The target is ClpS, the ATP-dependent Clp protease adaptor protein from Chitinophaga, possibly just one domain of it: MDKMYNVHISGYREGKLPFVSLVKLLLKYKNMSLEDARATVDKVWARKPIAVEFTDLNTATEFSKSADEAGLNCIVNEQP

We start from this antibody Fv: VH: QVQLLESGAELARPGASVKLSCKASGYTFTDHIMQWVRQRPGQGLEWIGAIYPENGVTRYSQKFKGKATLTADTSSSTASMQLSSLASEDSAVYYCARLLGERDYWGQGTSVTVSS VL: DIQMTQSPSSLSASLGGKVTITCKANQDVLLFLAWYQHKPGKGPRLLIYYASNLRSGISSRFSGSGSGRDYSFSISNLEPEDAATYYCLQTVDIPYTFGGGTKLEIK

A model of the two together, with the target as the first chain:
Amino acid sequence: MDKMYNVHISGYREGKLPFVSLVKLLLKYKNMSLEDARATVDKVWARKPIAVEFTDLNTATEFSKSADEAGLNCIVNEQP
Amino acid sequence: QVQLLESGAELARPGASVKLSCKASGYTFTDHIMQWVRQRPGQGLEWIGAIYPENGVTRYSQKFKGKATLTADTSSSTASMQLSSLASEDSAVYYCARLLGERDYWGQGTSVTVSS
Amino acid sequence: DIQMTQSPSSLSASLGGKVTITCKANQDVLLFLAWYQHKPGKGPRLLIYYASNLRSGISSRFSGSGSGRDYSFSISNLEPEDAATYYCLQTVDIPYTFGGGTKLEIK
């Protein structure tokens, strides 16, 4: 059975403006359209939690580490 | 069809406040950020701020913090901008807009004139 | 804040000619760059979205290109109706910021 992993982004740290970095990460790792990447990032600046799905834990961890470095609050979980 | 219908022209005295409205139709109002933009006479376009109507979260250009207050009424699908402590430099045309790739929609503009 | 430097601020060109307008950002805007036409008494009109995509219903005489920090917009086969002020807009990060505008006159 294929395992799925979520990177949960619940917000961003005070004094950080991570939105350009988040757009870059979504385009690099998820091959989103520009419209979908814009809409996803808009949720984050509106303080709505999001989840980004991955099929590979190492990739999810790389994404999560880069997002955290940009100032995003992230947790990686395996889906049930 | 998506439409953004703005309120009518405003004439105000210095120091007063006005509230501009933008009624949205043809899409799910709560799902999309509403933007506000102005153009002063002889000047370029300026982004004022934006609101996410579902939860009321706002962001403002630093220039407009304290000047503009954005709200949204989800029951009437209406976004509003209050401009406070009006001065002559606030005289402009004010637009609401939804900016999302090709699905870019603008109101017709509301003229605000501040005169003594 | 992302600053957009648009050039030229004005230009004049002949019917049937071609003009090119540029916008340079002080940081990467990742193709989140639109071009608008604005005429007195009307709201802005979207021409190009995401740097190079022509909006449905807009003439193919309009085009856009670029990436990163450097973007270009061109109008070919100039017509009298092209006289307007043109703006770029970045939408990668808030506050969204417009270029200073380019006023195009047709001789």

Antibody residues are marked HC for heavy chain or LC for light chain and numbered sequentially along each; unmarked residues belong to the target. All structures and binding effects here are model predictions, not experimental findings.

The site is mostly helical. On one side, the HC meets Asp42, Trp45, Ala46 and the loop residue Lys48, largely through CDR-H2. On the other, the LC covers Val20, Val23, Lys24 and Leu34. Both chains reach Glu35 and Arg38. We compare each candidate with the incumbent, the best design so far, and keep its substitutions only if it takes over.

## Candidate 1

With HC Y52H/R103Y, predicted binding is essentially unchanged, so the starting design stays. In CDR-H2, histidine lies against Ala46 and Lys48 as tyrosine does, suggesting that another flat ring can serve. In CDR-H3, the salt bridge to Glu35 disappears at no evident net cost.

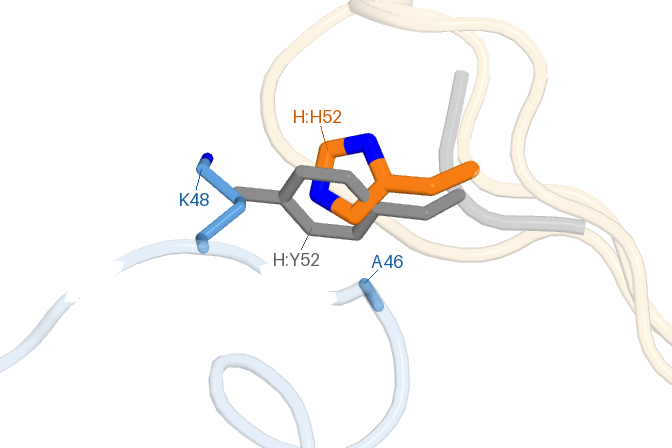
HC Y52H beside Ala46 and Lys48, with the old side chain gray, the new one orange and target residues blue. Only one of the repeated predictions is pictured each time, with dashes for its possible hydrogen bonds; the description keeps to bonds found in a majority of the models.

## Candidate 2

HC T30A is predicted to improve binding and becomes the incumbent. Neither threonine nor alanine at this CDR-H1 position keeps in contact with the target, so the contacts do not explain the gain. An indirect effect on the loop is possible.

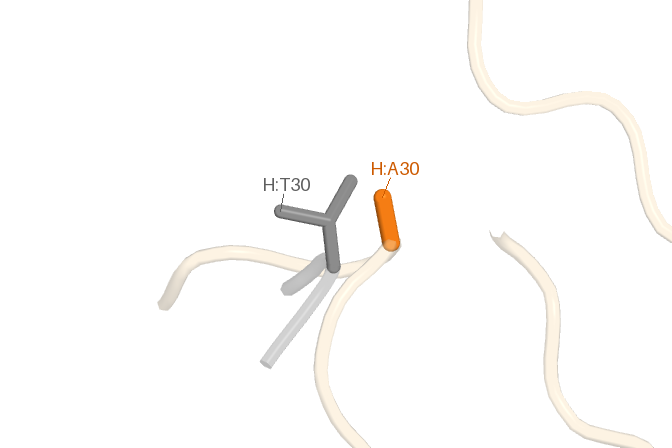
HC T30A, with no target residue near enough to draw.

## Candidate 3

HC A50D underperforms in silico and is dropped. Aspartate still touches Trp45, but putting a charge against an indole ring probably carries a desolvation cost. Nearby in CDR-H2, HC Val57 leaves Ala46, and HC Arg59 loses its hydrogen bonds to Tyr12 and the Trp45 backbone. New LC contacts do not compensate.

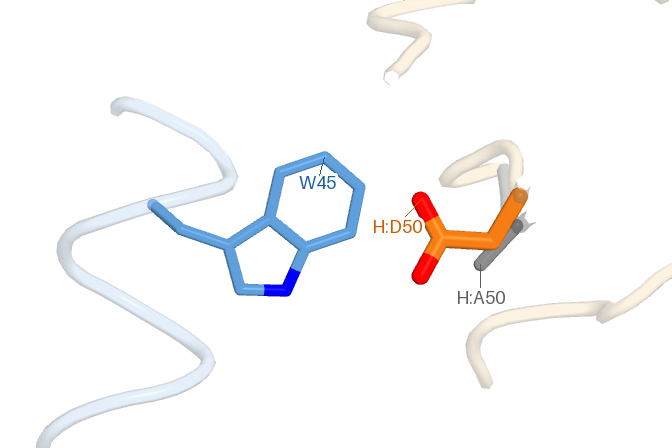
HC A50D next to Trp45.

## Candidate 4

Combining HC Y52T with LC Y96R makes the modelled interaction much weaker, and we keep the incumbent. Threonine reaches Ala46 but not Lys48. In CDR-L3, a hydrogen bond to Arg38 gives way to an arginine that pairs with Asp42 yet sits near Arg38's positive charge. Either lost packing or repulsion could be responsible.

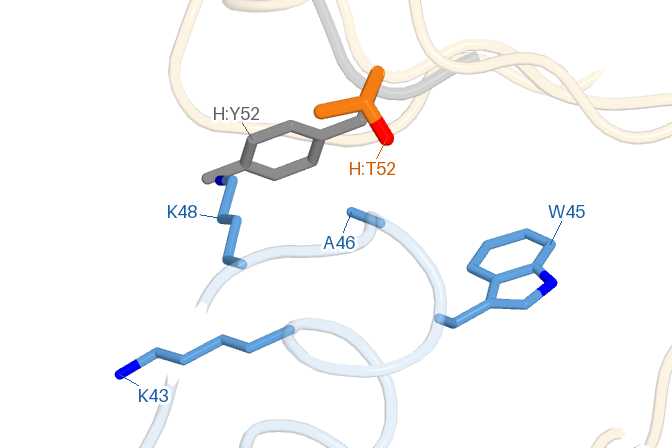
HC Y52T with Lys43, Trp45, Ala46 and Lys48.

## Candidate 5

HC A50I with LC L30I is predicted to bind far more weakly and is set aside. The HC isoleucine still meets Trp45 but may crowd it, and HC Arg59 loses its hydrogen bond to that residue's backbone. In CDR-L1, the other isoleucine keeps Val23 and trades Lys24 for Val20. New salt bridges from the LC to Lys16 and Lys24 do not rescue the pair.

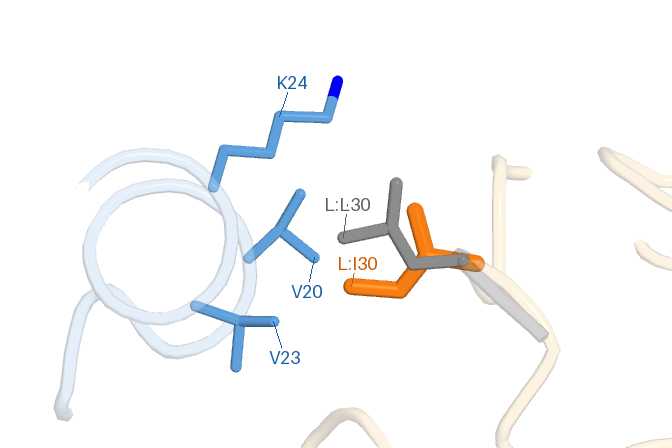
LC L30I with Val20, Val23 and Lys24.

## Candidate 6

For HC I33Y/T58N, predicted binding is reduced, so the incumbent holds. HC Ile33, in CDR-H1, rests on Asp42 and Trp45; tyrosine leaves Asp42 and hydrogen-bonds to the backbone of Trp45 and Ala46. HC Ala50 loses Trp45 and LC Ile94 loses Phe19, so the larger ring may displace its neighbours. The asparagine gives up only a glancing contact with Trp45.

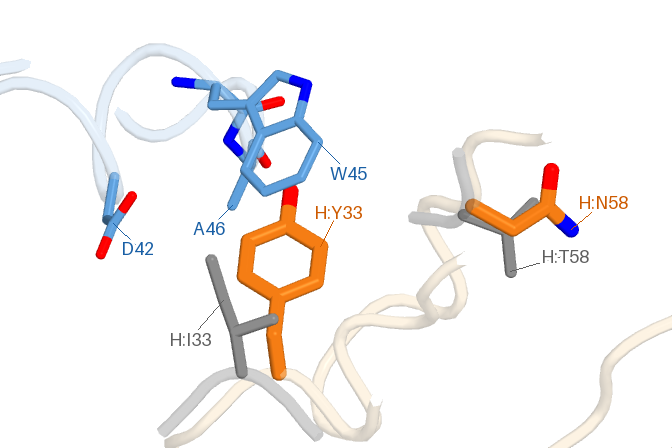
HC I33Y/T58N with Asp42, Trp45 and Ala46.

## Candidate 7

Pairing HC I33Y with LC Y50G is predicted to impair binding severely, and neither is kept. The new tyrosine lies against Asp42, Trp45 and Ala46, and the same neighbouring contacts vanish. In CDR-L2, glycine removes a ring that covers Leu34 and Glu35, and hardly reaches Leu34 itself. That lost surface plausibly deepens the drop.

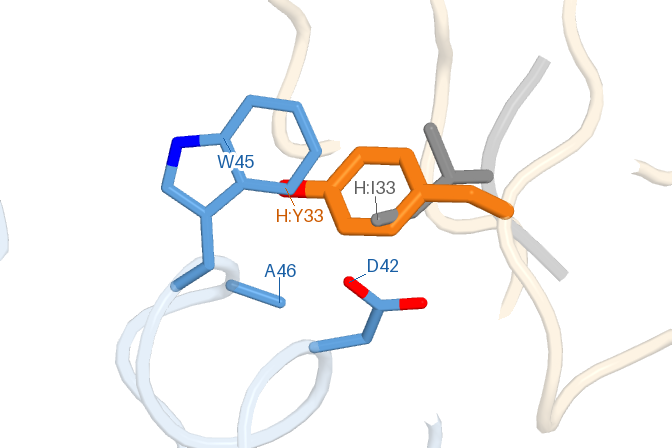
HC I33Y with Asp42, Trp45 and Ala46.

## Candidate 8

The modelled interaction gets weaker with HC A50S and LC I94S, which we discard. The HC serine retains alanine's contact with Trp45. LC Ile94, in CDR-L3, sits against both Phe19 and Trp45, whereas serine only grazes Lys16 and Trp45. A small polar group probably covers those aromatic rings poorly, though either substitution may contribute.

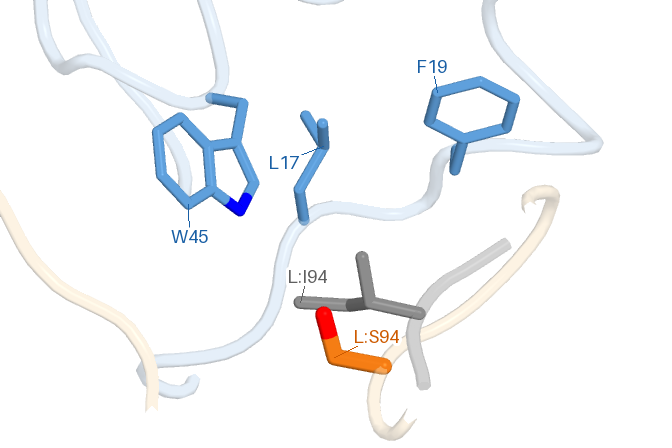
LC I94S with Leu17, Phe19 and Trp45.

## Candidate 9

HC I33V with LC L30V underperforms in silico, leaving the incumbent in place. Each valine keeps its predecessor's partners: Asp42 and Trp45 on the HC side, Val23 and Lys24 on the LC side. Shorter side chains may fill these spaces less snugly, and LC Ile94 also slips off Phe19.

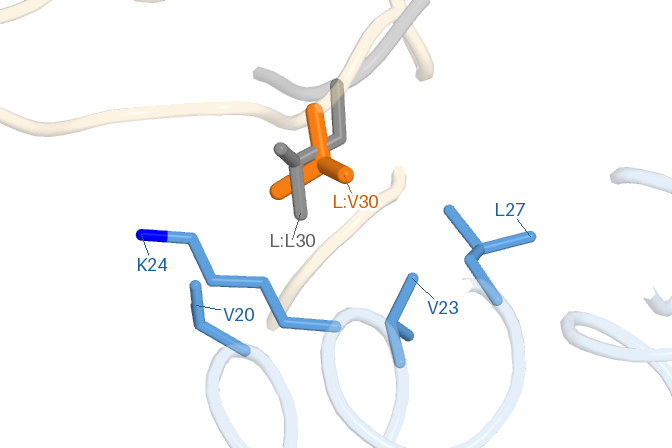
LC L30V with Val20, Val23, Lys24 and Leu27.

## Candidate 10

LC F32Y/Y96L is predicted to bind more tightly and joins HC T30A in the incumbent. In CDR-L1, tyrosine preserves phenylalanine's packing on Val23, Leu34 and Arg38, while its hydroxyl adds a hydrogen bond to the Leu34 backbone. The leucine gives up a hydrogen bond to Arg38, but the LC Val92 backbone makes one, and HC Leu100 settles against Glu35 and Arg38. The hydroxyl is an attractive explanation, but the credit belongs to the pair.

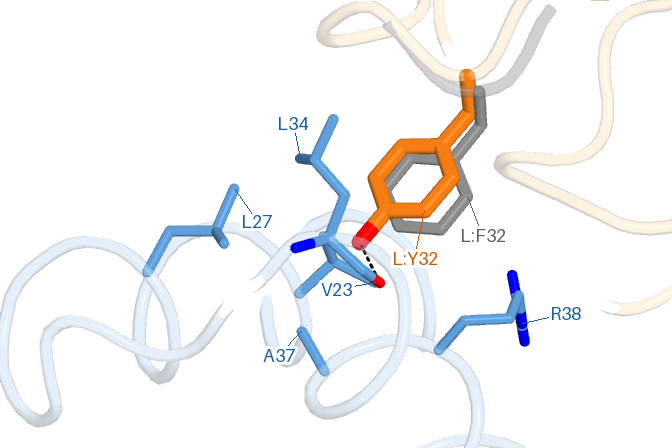
LC F32Y with Val23, Leu27, Leu34, Ala37 and Arg38.

## Candidate 11

Predicted binding falls sharply with HC A50M/Y52M, so we keep the incumbent. The first methionine touches Trp45; the second holds Ala46 but lets go of Lys48. The antibody shifts, pulling HC Ile33 off Trp45 and LC Ile94 off Phe19. Long, flexible chains seem poor replacements for a methyl group and a rigid ring here.

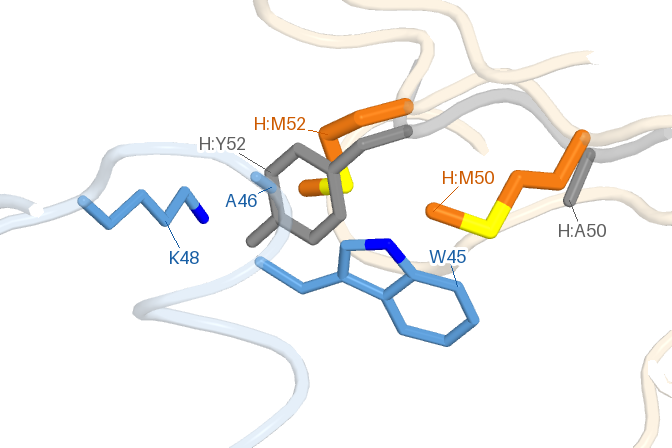
HC A50M/Y52M with Trp45, Ala46 and Lys48.

## Candidate 12

HC R103K leaves predicted binding about the same and is not adopted. In this incumbent the arginine only brushes Glu35, while lysine forms a salt bridge with it. Together with the first candidate, this suggests that the charge pair contributes little.

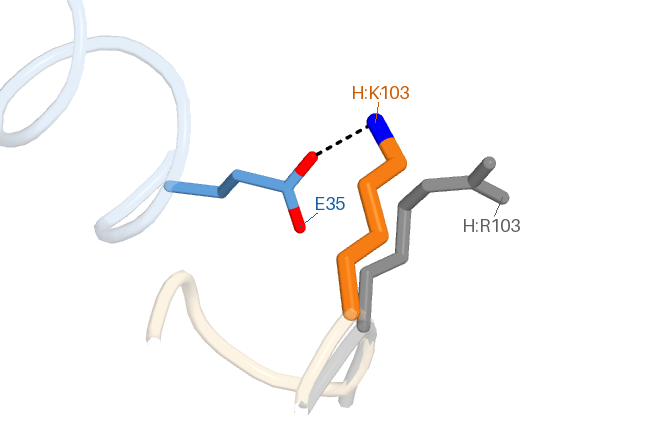
HC R103K beside Glu35.

## Candidate 13

HC N55M greatly underperforms in silico and is rejected. This CDR-H2 asparagine hydrogen-bonds to the Ala46 backbone, which a methionine side chain cannot reproduce. The variant has no reliably modelled binding position, so we cannot read its contacts, but the short polar amide appears to be an anchor.

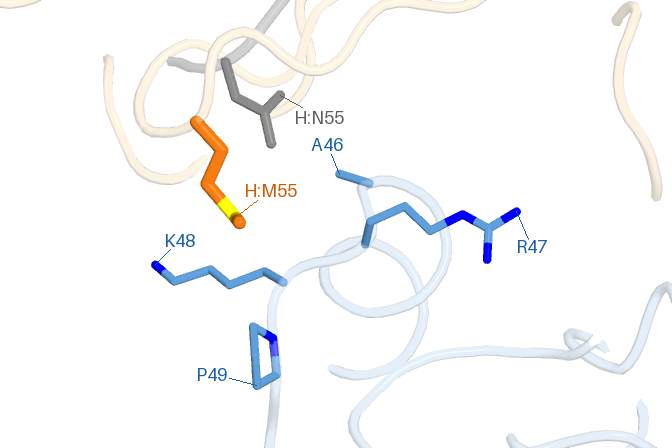
HC N55M with Ala46, Arg47, Lys48 and Pro49.

## Candidate 14

With HC E54W and LC Y50R, the modelled interaction gets far weaker, and the incumbent stands. In CDR-H2, tryptophan replaces a salt bridge to Lys48 with simple packing. The arginine keeps tyrosine's contacts with Leu34 and Glu35 and adds a salt bridge to the latter. HC Ala50 loses Trp45 and LC Leu31 loses Leu34. This pair alone cannot tell us which substitution is costly.

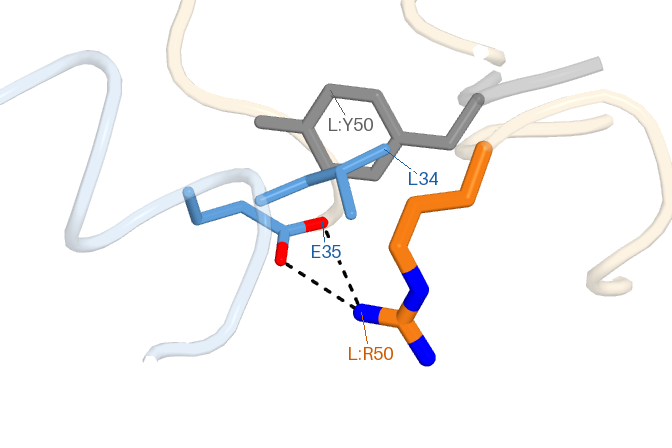
LC Y50R with Leu34 and Glu35.

## Candidate 15

HC Y52E/R59Y is predicted to impair binding greatly and is dropped. Glutamate removes the ring lying on Ala46 and Lys48. Tyrosine replaces an arginine that touches Trp45 and hydrogen-bonds to Tyr12, albeit near the like charge of Arg47. Easing that repulsion might seem helpful, but the variant cannot be placed with confidence, and its contacts remain unknown.

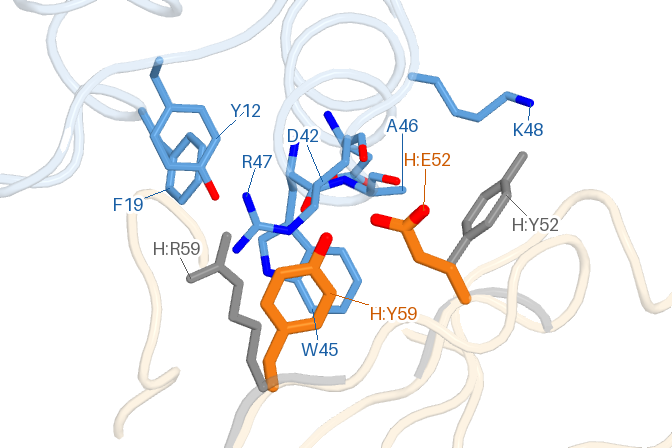
HC Y52E/R59Y laid onto the incumbent's pose, with Tyr12, Phe19, Asp42 and Trp45 through Lys48.

## Candidate 16

LC Y50R alone is predicted to bind much more weakly, so the tyrosine stays. Arginine again touches Leu34 and forms its salt bridge with Glu35, while HC Leu100 loses Glu35 and Arg38. This substitution is thus enough for a large drop without HC E54W. A broad aromatic face probably suits this patch better than a flexible, charged chain.

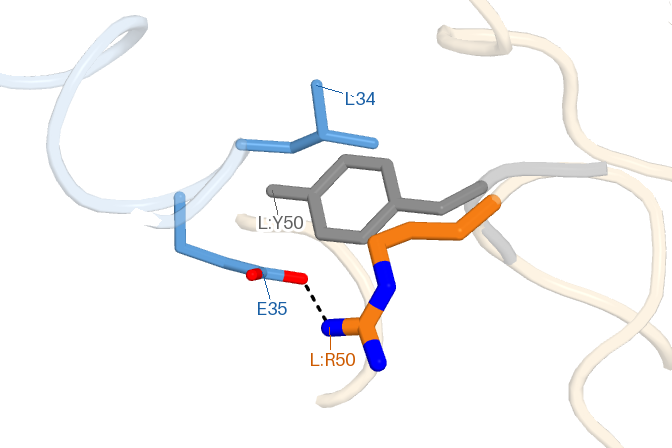
LC Y50R beside Leu34 and Glu35.

## Candidate 17

For HC Y52V/L100Y, predicted binding is greatly reduced, and the incumbent remains. Neither new residue holds a contact, so their predecessors' packing on Ala46, Lys48, Glu35 and Arg38 is gone. The antibody moves, and HC Val57 and LC Ile94 lose Ala46 and Phe19, respectively. The missing CDR-H2 ring, the added CDR-H3 bulk or both may be responsible.

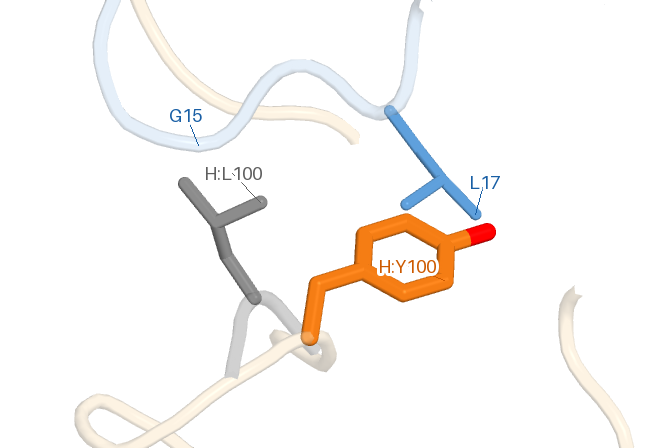
HC L100Y with Gly15 and Leu17, the old binder laid onto the new pose.

## Candidate 18

HC L100Q with LC P95A outperforms the incumbent in silico and replaces it. Glutamine gives up leucine's packing on Glu35 and Arg38, and neither proline nor alanine in CDR-L3 steadily touches the target. Around them, LC Val92 gains Val23, and the LC Asp93 backbone hydrogen-bonds to Arg38. HC Ala50 leaves Trp45, while HC Arg59 trades Tyr12 for Leu17 and escapes the charge of Arg47. Removing proline may let CDR-L3 settle differently, but we cannot separate the two effects.

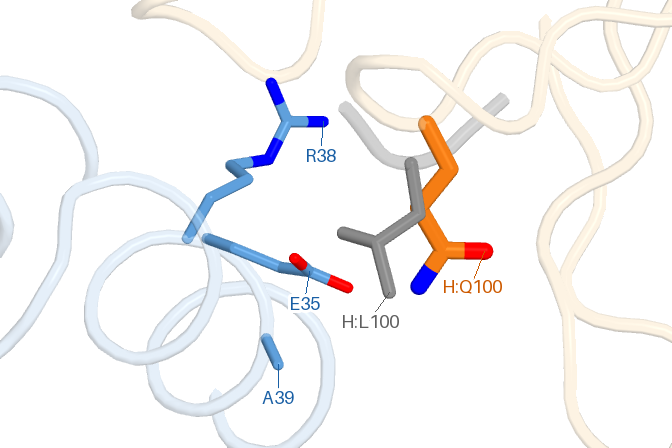
HC L100Q with Glu35, Arg38 and Ala39.

## What the target favors

The best design carries HC T30A/L100Q and LC F32Y/P95A/Y96L, and is predicted to bind far more tightly than the start: VH: QVQLLESGAELARPGASVKLSCKASGYTFADHIMQWVRQRPGQGLEWIGAIYPENGVTRYSQKFKGKATLTADTSSSTASMQLSSLASEDSAVYYCARLQGERDYWGQGTSVTVSS VL: DIQMTQSPSSLSASLGGKVTITCKANQDVLLYLAWYQHKPGKGPRLLIYYASNLRSGISSRFSGSGSGRDYSFSISNLEPEDAATYYCLQTVDIALTFGGGTKLEIK

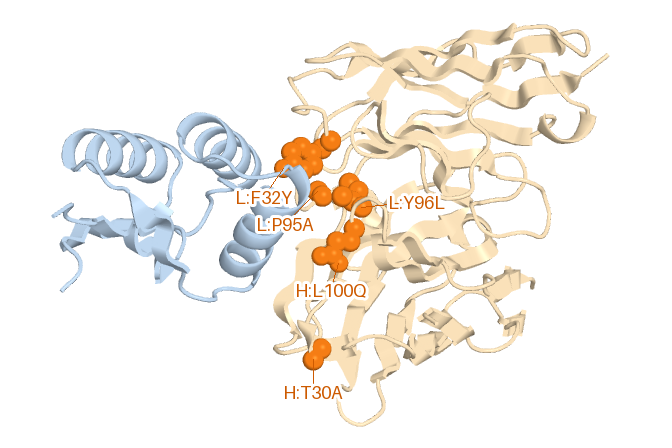
The final complex, with the target pale blue, the binder pale orange and the changed side chains as orange spheres.

Around Trp45, Ala46 and Lys48, the predictions favor a close fit: isoleucine at HC 33, a small nonpolar residue at HC 50, a ring at HC 52 and asparagine at HC 55 to bond with the target's backbone. HC Glu54 pairs with Lys48, and HC Val57 and HC Arg59 help cover Trp45, though none of these is tested alone.

Across Phe19, Val20, Val23 and Leu34, they favor substantial hydrophobic side chains: leucine at LC 30, isoleucine at LC 94, and tyrosines at LC 32 and LC 50. Arg38 is held by the LC Tyr32 ring and the CDR-L3 backbone. Some of these preferences rest on paired substitutions, and gains can also come from positions that make no direct contact.

The predictions argue against charge or bulk at HC 50, losing the ring at HC 52 or the amide at HC 55, and trimming the hydrophobic contacts. Above all, avoid trading well-fitted packing for a salt bridge to Glu35: this target appears to reward shape and backbone hydrogen bonds more than added charge pairs.